# A nanobody against a DSBA oxidoreductase

The target was a DSBA oxidoreductase from Bacteroidota.

Target sequence: MSLKPAVSKTDHIQGKKDSDIVIVEYGDYQCPYCGAAYPVLKEMMKKYGSKIQFVFRNFPLSEMHQYARPAAIAAEAAALQGKFWEMHDAIYENQEYLSEAFLLELAEKLELDPHQFNTDIKKLEVATKIDSDFESGIMSGVNGTPSLFVNGRKFNGSPEDLLQLMSEIAK

Starting nanobody, numbered sequentially along its chain: EVQLVESGGGLVQPGGSLTLSCAASGFTGPFQAQAWYRQAPGKKRELVAFILGDGKIVYMDSVKGRFTISRDNAKNSVYLQMNSLRAEDTAVYYCAALPSHGAWFSWGQGTLVTVSS

Backbone model:
């Protein structure tokens, strides 16, 4: 199955915006496999990010992971203050401590406006973005997290396999 | 482990109707998502419709207005009512479900629907 929809302005993008290499991750902030993938993908972006458009889409396994949706909400609320990737990174780097109280602590450490943050976590547009990402994952054939897509095609290798692929392309 | 078994497939004439059923066993709790996919001969598998744990339903444009997804939690089952069937609806139909206790979708083995005069 192919990625649906394609990457657009509504996505959270880092790296090279007009790259020929587009990587999309569907992830759950409380998923241990996503947590294990994070440092590998961070290294990939450190080494090859000037050649990669990297996108993260929410796929919270909300029934299994109590704080997956609260964490997604925190990251999307941070996005409204221009700090999506900072919150995204902070959440995965502290995955073992997730709670609603801890997510508020992360917002404070990132110097987000606390009144705006508390308002934004309740906004329909935040919930809608997360729900739209989850539905797009179902449409794209996401079977679980993490799911990686390269140029709109599902990548069936590990995050380490993807890192290796990027190193070979960069030659 | 969740097992999904589809039934109700068969041969039907264009314009006809069928109801597909998907019975789940090995898990009786809520599902975060339940979906129908289909795969026509020589084509990639595609989504048909899904229903989320909160009751939200989404249909692909190709079936909207003709197909209805529903579920019966008491019978641990999901259904696909297919009306106004067309030749292009000929496919193997697969049930898929994401149980609340699992990180991965479970899949049935599929049921064949043939729309032909």
């Amino acid at each position: 199955m192919s990625l649906k929809p394609a990457v657009s302005k509504t996505d959270h993008i880092q790296g090279k915006k007009d790259s020929d290499i587009v990587i999309v991750e569907y992830g759950d902030y409380q998923c241990p496999y996503c947590g294990a993938a994070y440092p590998v993908l961070k290294e990939m972006m450190k080494k090859y990010g000037s050649k990669i458009q990297f996108v993260f889409r929410n796929f919270p396994l909300s029934e299994m992971h109590q704080y997956a949706r609260p964490a997604a909400i925190a990251a999307e609320a941070a996005a409204l203050q221009g700090k999506f990737w900072e919150m995204h990174d902070a959440i995965y780097e502290n995955q073992e401590y997730l709670s609603e109280a801890f997510l508020l602590e992360l917002a404070e450490k990132l110097e987000l406006d606390p009144h705006q943050f508390n308002t934004d976590i309740k906004k329909l547009e935040v919930a809608t973005k997360i729900d739209s990402d989850f539905e797009s994952g179902i449409m794209s054939g996401v079977n679980g997290t993490p799911s990686l897509f390269v140029n709109g095609r599902k990548f069936n290798g590990s995050p380490e396999d993807l890192l290796q692929l990027m190193s070979e392309i960069a030659k | 482990e969740v097992q999904l078994v589809e039934s109700g497939g068969g041969l039907v004439q264009p314009g006809g109707s069928l109801t597909l059923s998907c019975a789940a066993s090995g898990f009786t709790g809520p599902f975060q998502a339940q979906a129908w996919y289909r795969q026509a001969p020589g084509k990639k598998r595609e989504l048909v419709a899904f229903i989320l744990g909160d009751g939200k339903i989404v249909y692909m444009d190709s079936v909207k207005g003709r197909f209805t997804i529903s579920r019966d939690n008491a019978k641990n089952s999901v259904y696909l009512q297919m009306n106004s069937l067309r030749a292009e609806d000929t496919a193997v139909y697969y049930c898929a479900a994401l149980p609340s206790h699992g990180a991965w979708f479970s899949w049935g083995q599929g049921t064949l629907v043939t729309v032909s005069s």

All structures and effects on binding described here were predicted by computer, and none was measured.

## The helical patch and the loops beside it

The first candidate, A33→S/L52→D, had a strongly negative predicted effect relative to the starting design. Binder A33, in CDR1, had grazed target I138, and L52, in CDR2, had packed against target F134. No reliable pose emerged, possibly because both mutations put polar groups against a hydrophobic helix face.

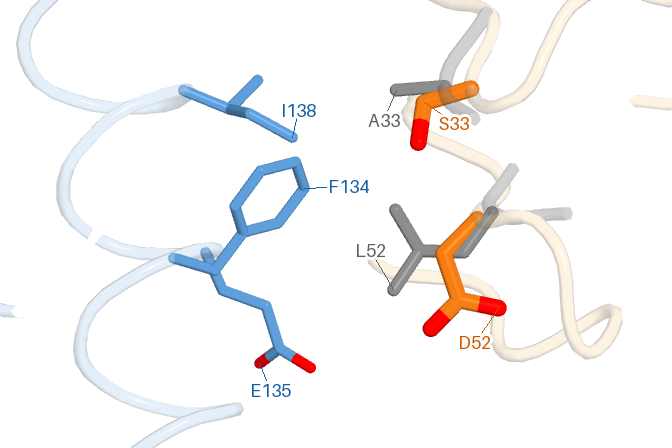
A33→S/L52→D on the earlier pose, with old side chains gray, new ones orange, and target F134, E135 and I138 blue. The close-ups each come from a single predicted structure, whose polar contacts are dashed; the discussion ignores those that don't recur across predictions.

For Q32→S/W104→R, the prediction was also sharply negative. Binder Q32 had hydrogen-bonded to the backbone of target P60 and S62 and rested against L61, E63 and F134, while binder W104 had covered target G144. The candidate could not be placed with confidence. Serine probably lacked the reach of glutamine, and arginine the broad face of tryptophan.

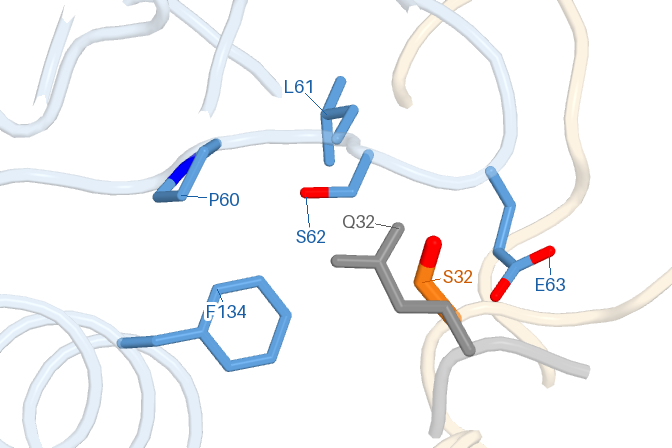
Q32→S beside target P60, L61, S62, E63 and F134.

F50→M/A103→D had a large negative predicted effect and no dependable pose. It removed a ring that had lain on target E135, I138 and M139, and added a charge where alanine had skimmed target loop residues including L61, M64 and N143. Either lost packing or a partly buried carboxylate could have been responsible.

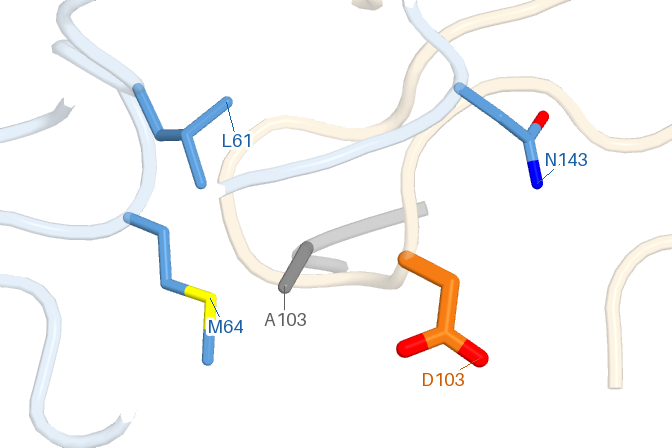
A103→D on the earlier pose, near target L61, M64 and N143.

With V58→Y/S100→G, the predicted effect was again heavily negative, and the binding geometry was uncertain. Binder V58 had only brushed target E135 and M139, whereas S100 had packed against target E63 and shared a backbone hydrogen bond with target M64. Tyrosine may have crowded the helix, or glycine may have loosened CDR3.

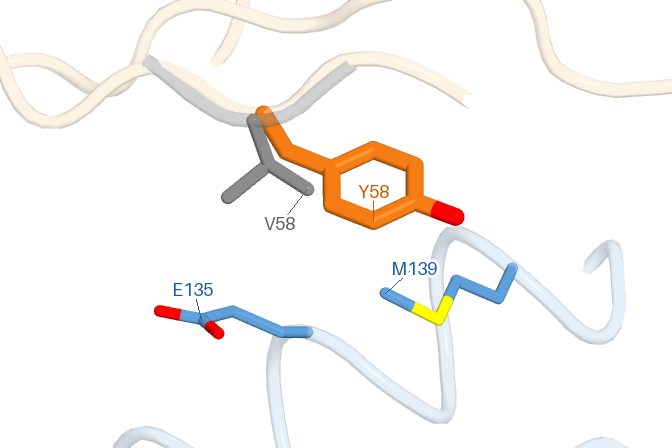
V58→Y on the earlier pose, near target E135 and M139.

A103→E/W104→R came out strongly negative in the prediction, leaving the starting design as the running best. Two adjacent CDR3 residues became charged opposite an uncharged patch that included target L61, M64 and G144. Shedding water from those charges may have been costly, though there was no trustworthy pose to confirm it.

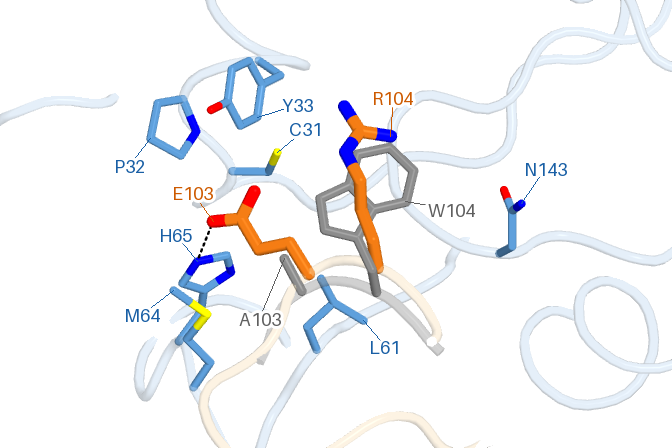
A103→E/W104→R with target C31, P32, Y33, L61, M64, H65 and N143.

## Around target E63 and M64

The single mutation P30→T had a large positive predicted effect and gave a new running best. Proline had made no steady contact, and threonine touched target E63 only lightly. Elsewhere, binder Q32 gained a hydrogen bond to target S62, and binder A103 settled against target M64. The benefit may therefore have been indirect, with CDR1 seating better once freed of proline's backbone constraint.

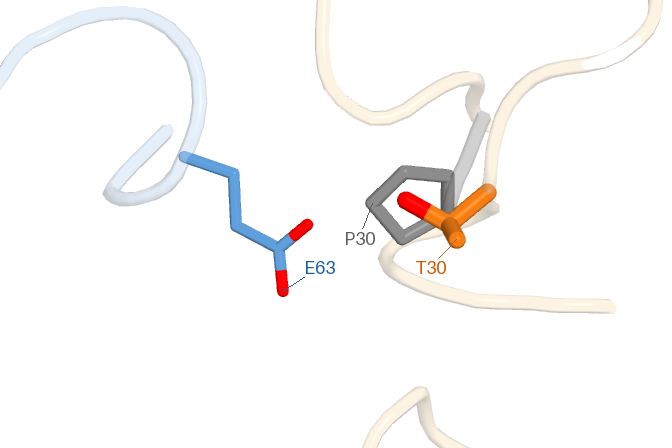
P30→T beside target E63.

On that background, F31→V/G102→V produced a steeply negative predicted effect and no convincing pose. Binder F31 had lain at the edge of target E63, and G102 at the edge of target M64. Such faint contacts did not explain the result, although β-branched valine may have distorted either loop.

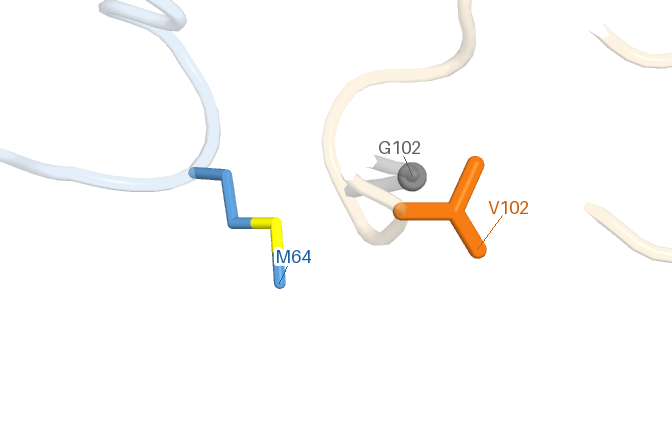
G102→V beside target M64.

Q32→E alone was enough for a strongly negative prediction. Glutamine had hydrogen-bonded to target S62 and the backbone of P60, and its replacement left the complex without a reliable arrangement. Glutamate has almost the same shape, but it is charged and its side chain cannot donate a hydrogen bond. This site, next to target E63, appeared to need the neutral amide.

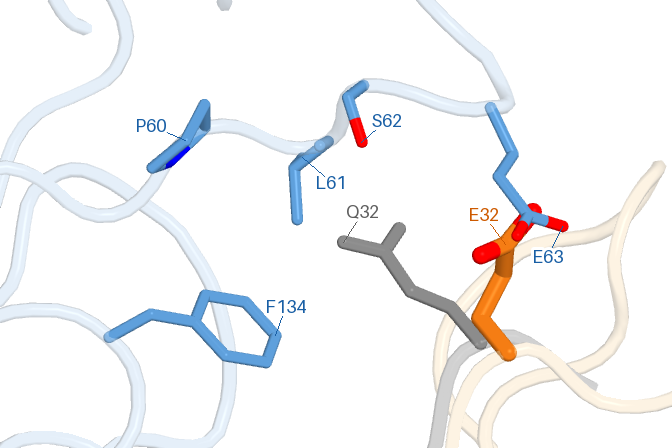
Q32→E on the earlier pose, among target P60, L61, S62, E63 and F134.

The predicted effect of G53→S/A103→Y was strongly positive, and both mutations joined T30 in the running best. Binder S53 hydrogen-bonded to target E63, where glycine had made no lasting contact. Binder Y103 kept alanine's packing against target M64 and extended it to H65, C31, P32 and Y33, while binder M60 lost its contact with target M139. The ring plausibly filled space that alanine had left open, but its contribution could not be separated from that of serine.

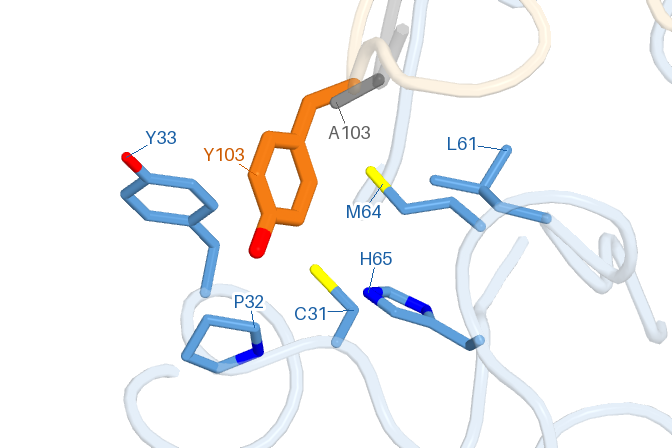
A103→Y among target C31, P32, Y33, L61, M64 and H65.

Against this running best, Q32→D/Y103→L had a large negative predicted effect, with no credible pose. Aspartate offered the target's P60–E63 loop a charge on a shorter side chain, and leucine probably could not span the surface that tyrosine had covered.

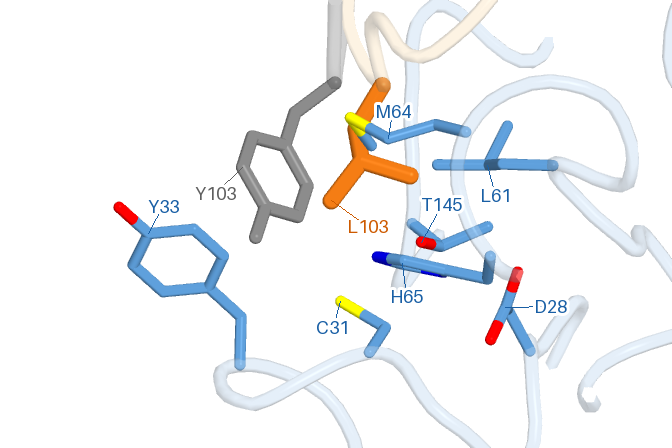
Y103→L on the earlier pose, near target C31, Y33, L61, M64 and H65.

Q32→Y/F105→H was likewise strongly negative in the prediction. Binder F105 had packed against target F59 and N143, with a backbone hydrogen bond to the latter. The new contacts could not be assigned reliably. Histidine may have been too polar there, and tyrosine too bulky for the niche of binder Q32.

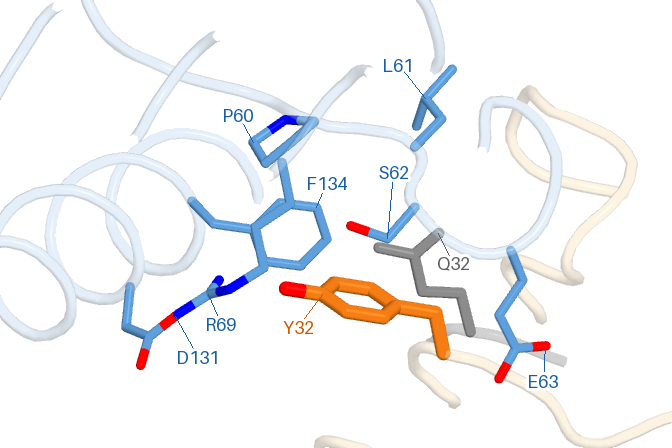
Q32→Y with target P60 through E63, R69, D131 and F134.

For Q32→R/Y103→L, the predicted effect was deeply negative. Binder R32 retained only the packing against target F134 and none of glutamine's hydrogen bonds, while L103 reached only target M64. Binder H101 gained a hydrogen bond to the backbone of target E63, but binder S53 lost its bond to that residue and binder L98 left target L61. Both mutated positions thus engaged less of the target.

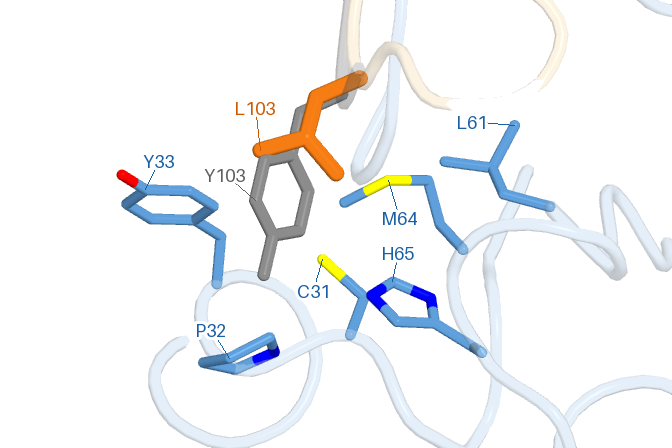
Y103→L among target C31, P32, Y33, L61, M64 and H65.

## The CDR2 and CDR3 faces and the helix around target F134

K56→T/F105→N gave a strongly negative predicted effect and an uncertain pose. Threonine could not reproduce the salt bridge from binder K56 to target E135, and asparagine had no ring to lay against target F59. Either loss might have mattered.

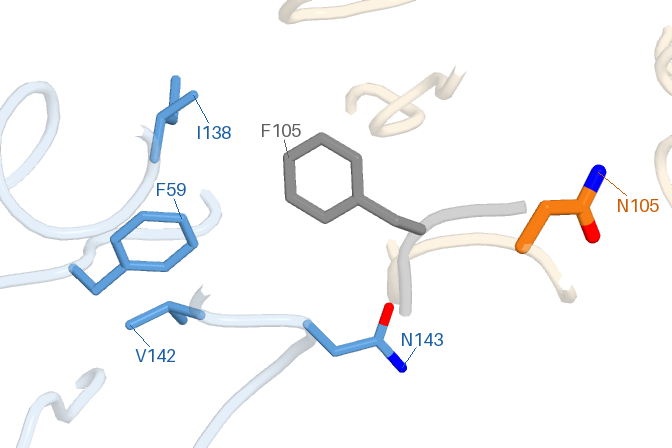
F105→N on the earlier pose, near target F59, I138, V142 and N143.

A large negative predicted effect also followed L52→Y/S53→R. In the running best, binder L52 made only glancing contact with target F134, E135 and I138, and S53 hydrogen-bonded to target E63. Arginine might have paired with that glutamate, yet no dependable complex resulted, perhaps because two larger neighbours overfilled the space.

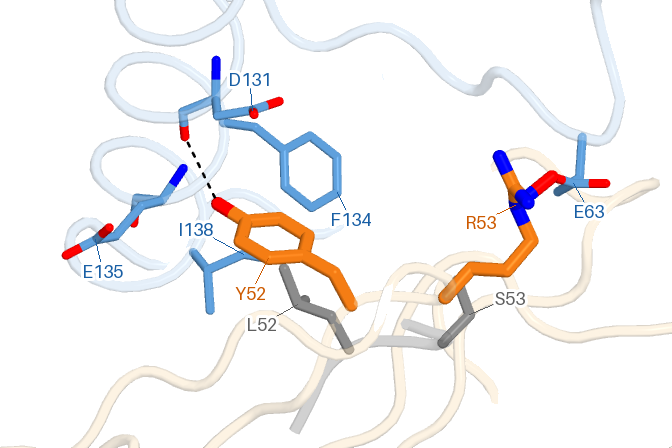
L52→Y/S53→R with target E63, D131, F134, E135 and I138.

The prediction for H101→I/F105→Q was heavily negative. Binder H101 had brushed target E63 and M64, and isoleucine made no steady contact. Binder Q105 stayed against target N143 and hydrogen-bonded to target S147, but lost the F59 packing and the backbone bond to N143. Binder S100 also lost its hydrogen bonds to target E63 and M64, and Q32 traded a bond to target S62 for one to the E63 backbone. New packing of binder Y37 on target G141, and of binder L98 on target F59, apparently did not compensate.

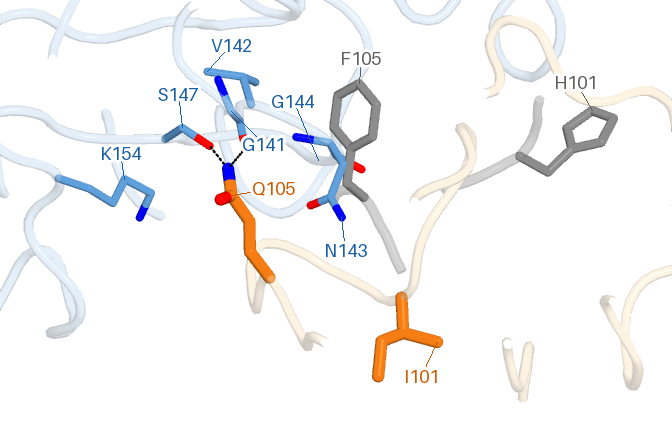
H101→I/F105→Q, with the earlier binder laid onto the new pose, near target G141 through G144, S147 and K154.

L98→E/S100→I had a sharply negative predicted effect and could not be positioned reliably. Binder L98 had packed against target L61, a nonpolar contact unlikely to suit glutamate. Isoleucine, meanwhile, added bulk and removed a hydroxyl where serine had hydrogen-bonded to target E63.

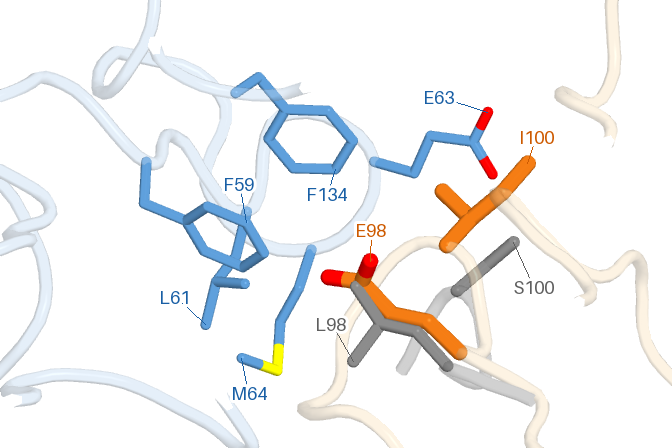
L98→E/S100→I on the earlier pose, near target F59, L61, E63, M64 and F134.

With A33→V/G102→S, the predicted effect was positive, and both mutations were kept. Binder V33 packed against target F134 and I138, where alanine had merely grazed I138. Binder S102, like glycine, only skimmed target L61 and M64. Binder Q32 and S53 added contacts with target E63, and binder L47 reached target I138. In exchange, binder K56 and L98 lost their packing against target E135 and L61, respectively, and S100 lost its hydrogen bond to target E63. Better filling by valine was a plausible cause, though neither mutation was tested alone.

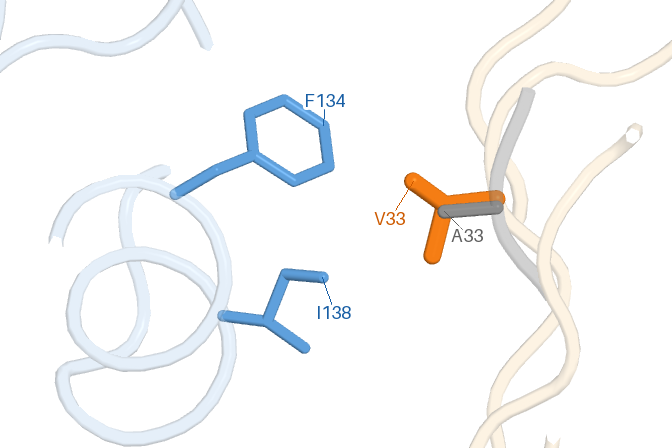
A33→V against target F134 and I138.

## The interface as a whole

The best design overall carried P30→T/A33→V/G53→S/G102→S/A103→Y, with a strongly positive predicted effect relative to the start and a confidently modelled interface.

Final sequence: EVQLVESGGGLVQPGGSLTLSCAASGFTGTFQVQAWYRQAPGKKRELVAFILSDGKIVYMDSVKGRFTISRDNAKNSVYLQMNSLRAEDTAVYYCAALPSHSYWFSWGQGTLVTVSS

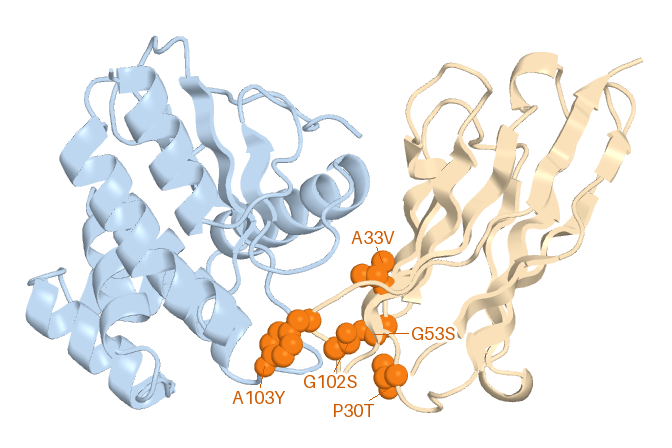
The final complex, with the target pale blue, the binder pale orange and the side chains that differ from the start as orange spheres.

Along the target's P60–H65 loop, the predictions favored neutral, polar binder residues. The clearest case was Q32, whose amide bonded to the target backbone and for which even glutamate was no substitute. Threonine was preferred to proline at binder position 30, and the small side chains of S53 and S100 lay against target E63.

In CDR3, the favored design used aromatic rings: Y103 spanned target C31–Y33 and M64–H65, W104 covered target G144, and F105 met target F59, V142 and N143. Against the helix bearing target F134, I138 and M139, it placed hydrophobic V33, L47, F50 and M60, with a salt bridge from K56 to target E135. Framework Y37 and W107 added hydrogen bonds but were never varied.

The predictions disfavored candidates that replaced binder Q32, removed these aromatic rings, brought charge against nonpolar patches or enlarged binder positions 52 and 53 together. Apart from P30→T and Q32→E, all mutations came in pairs, so the preferences at other individual positions remained inferences.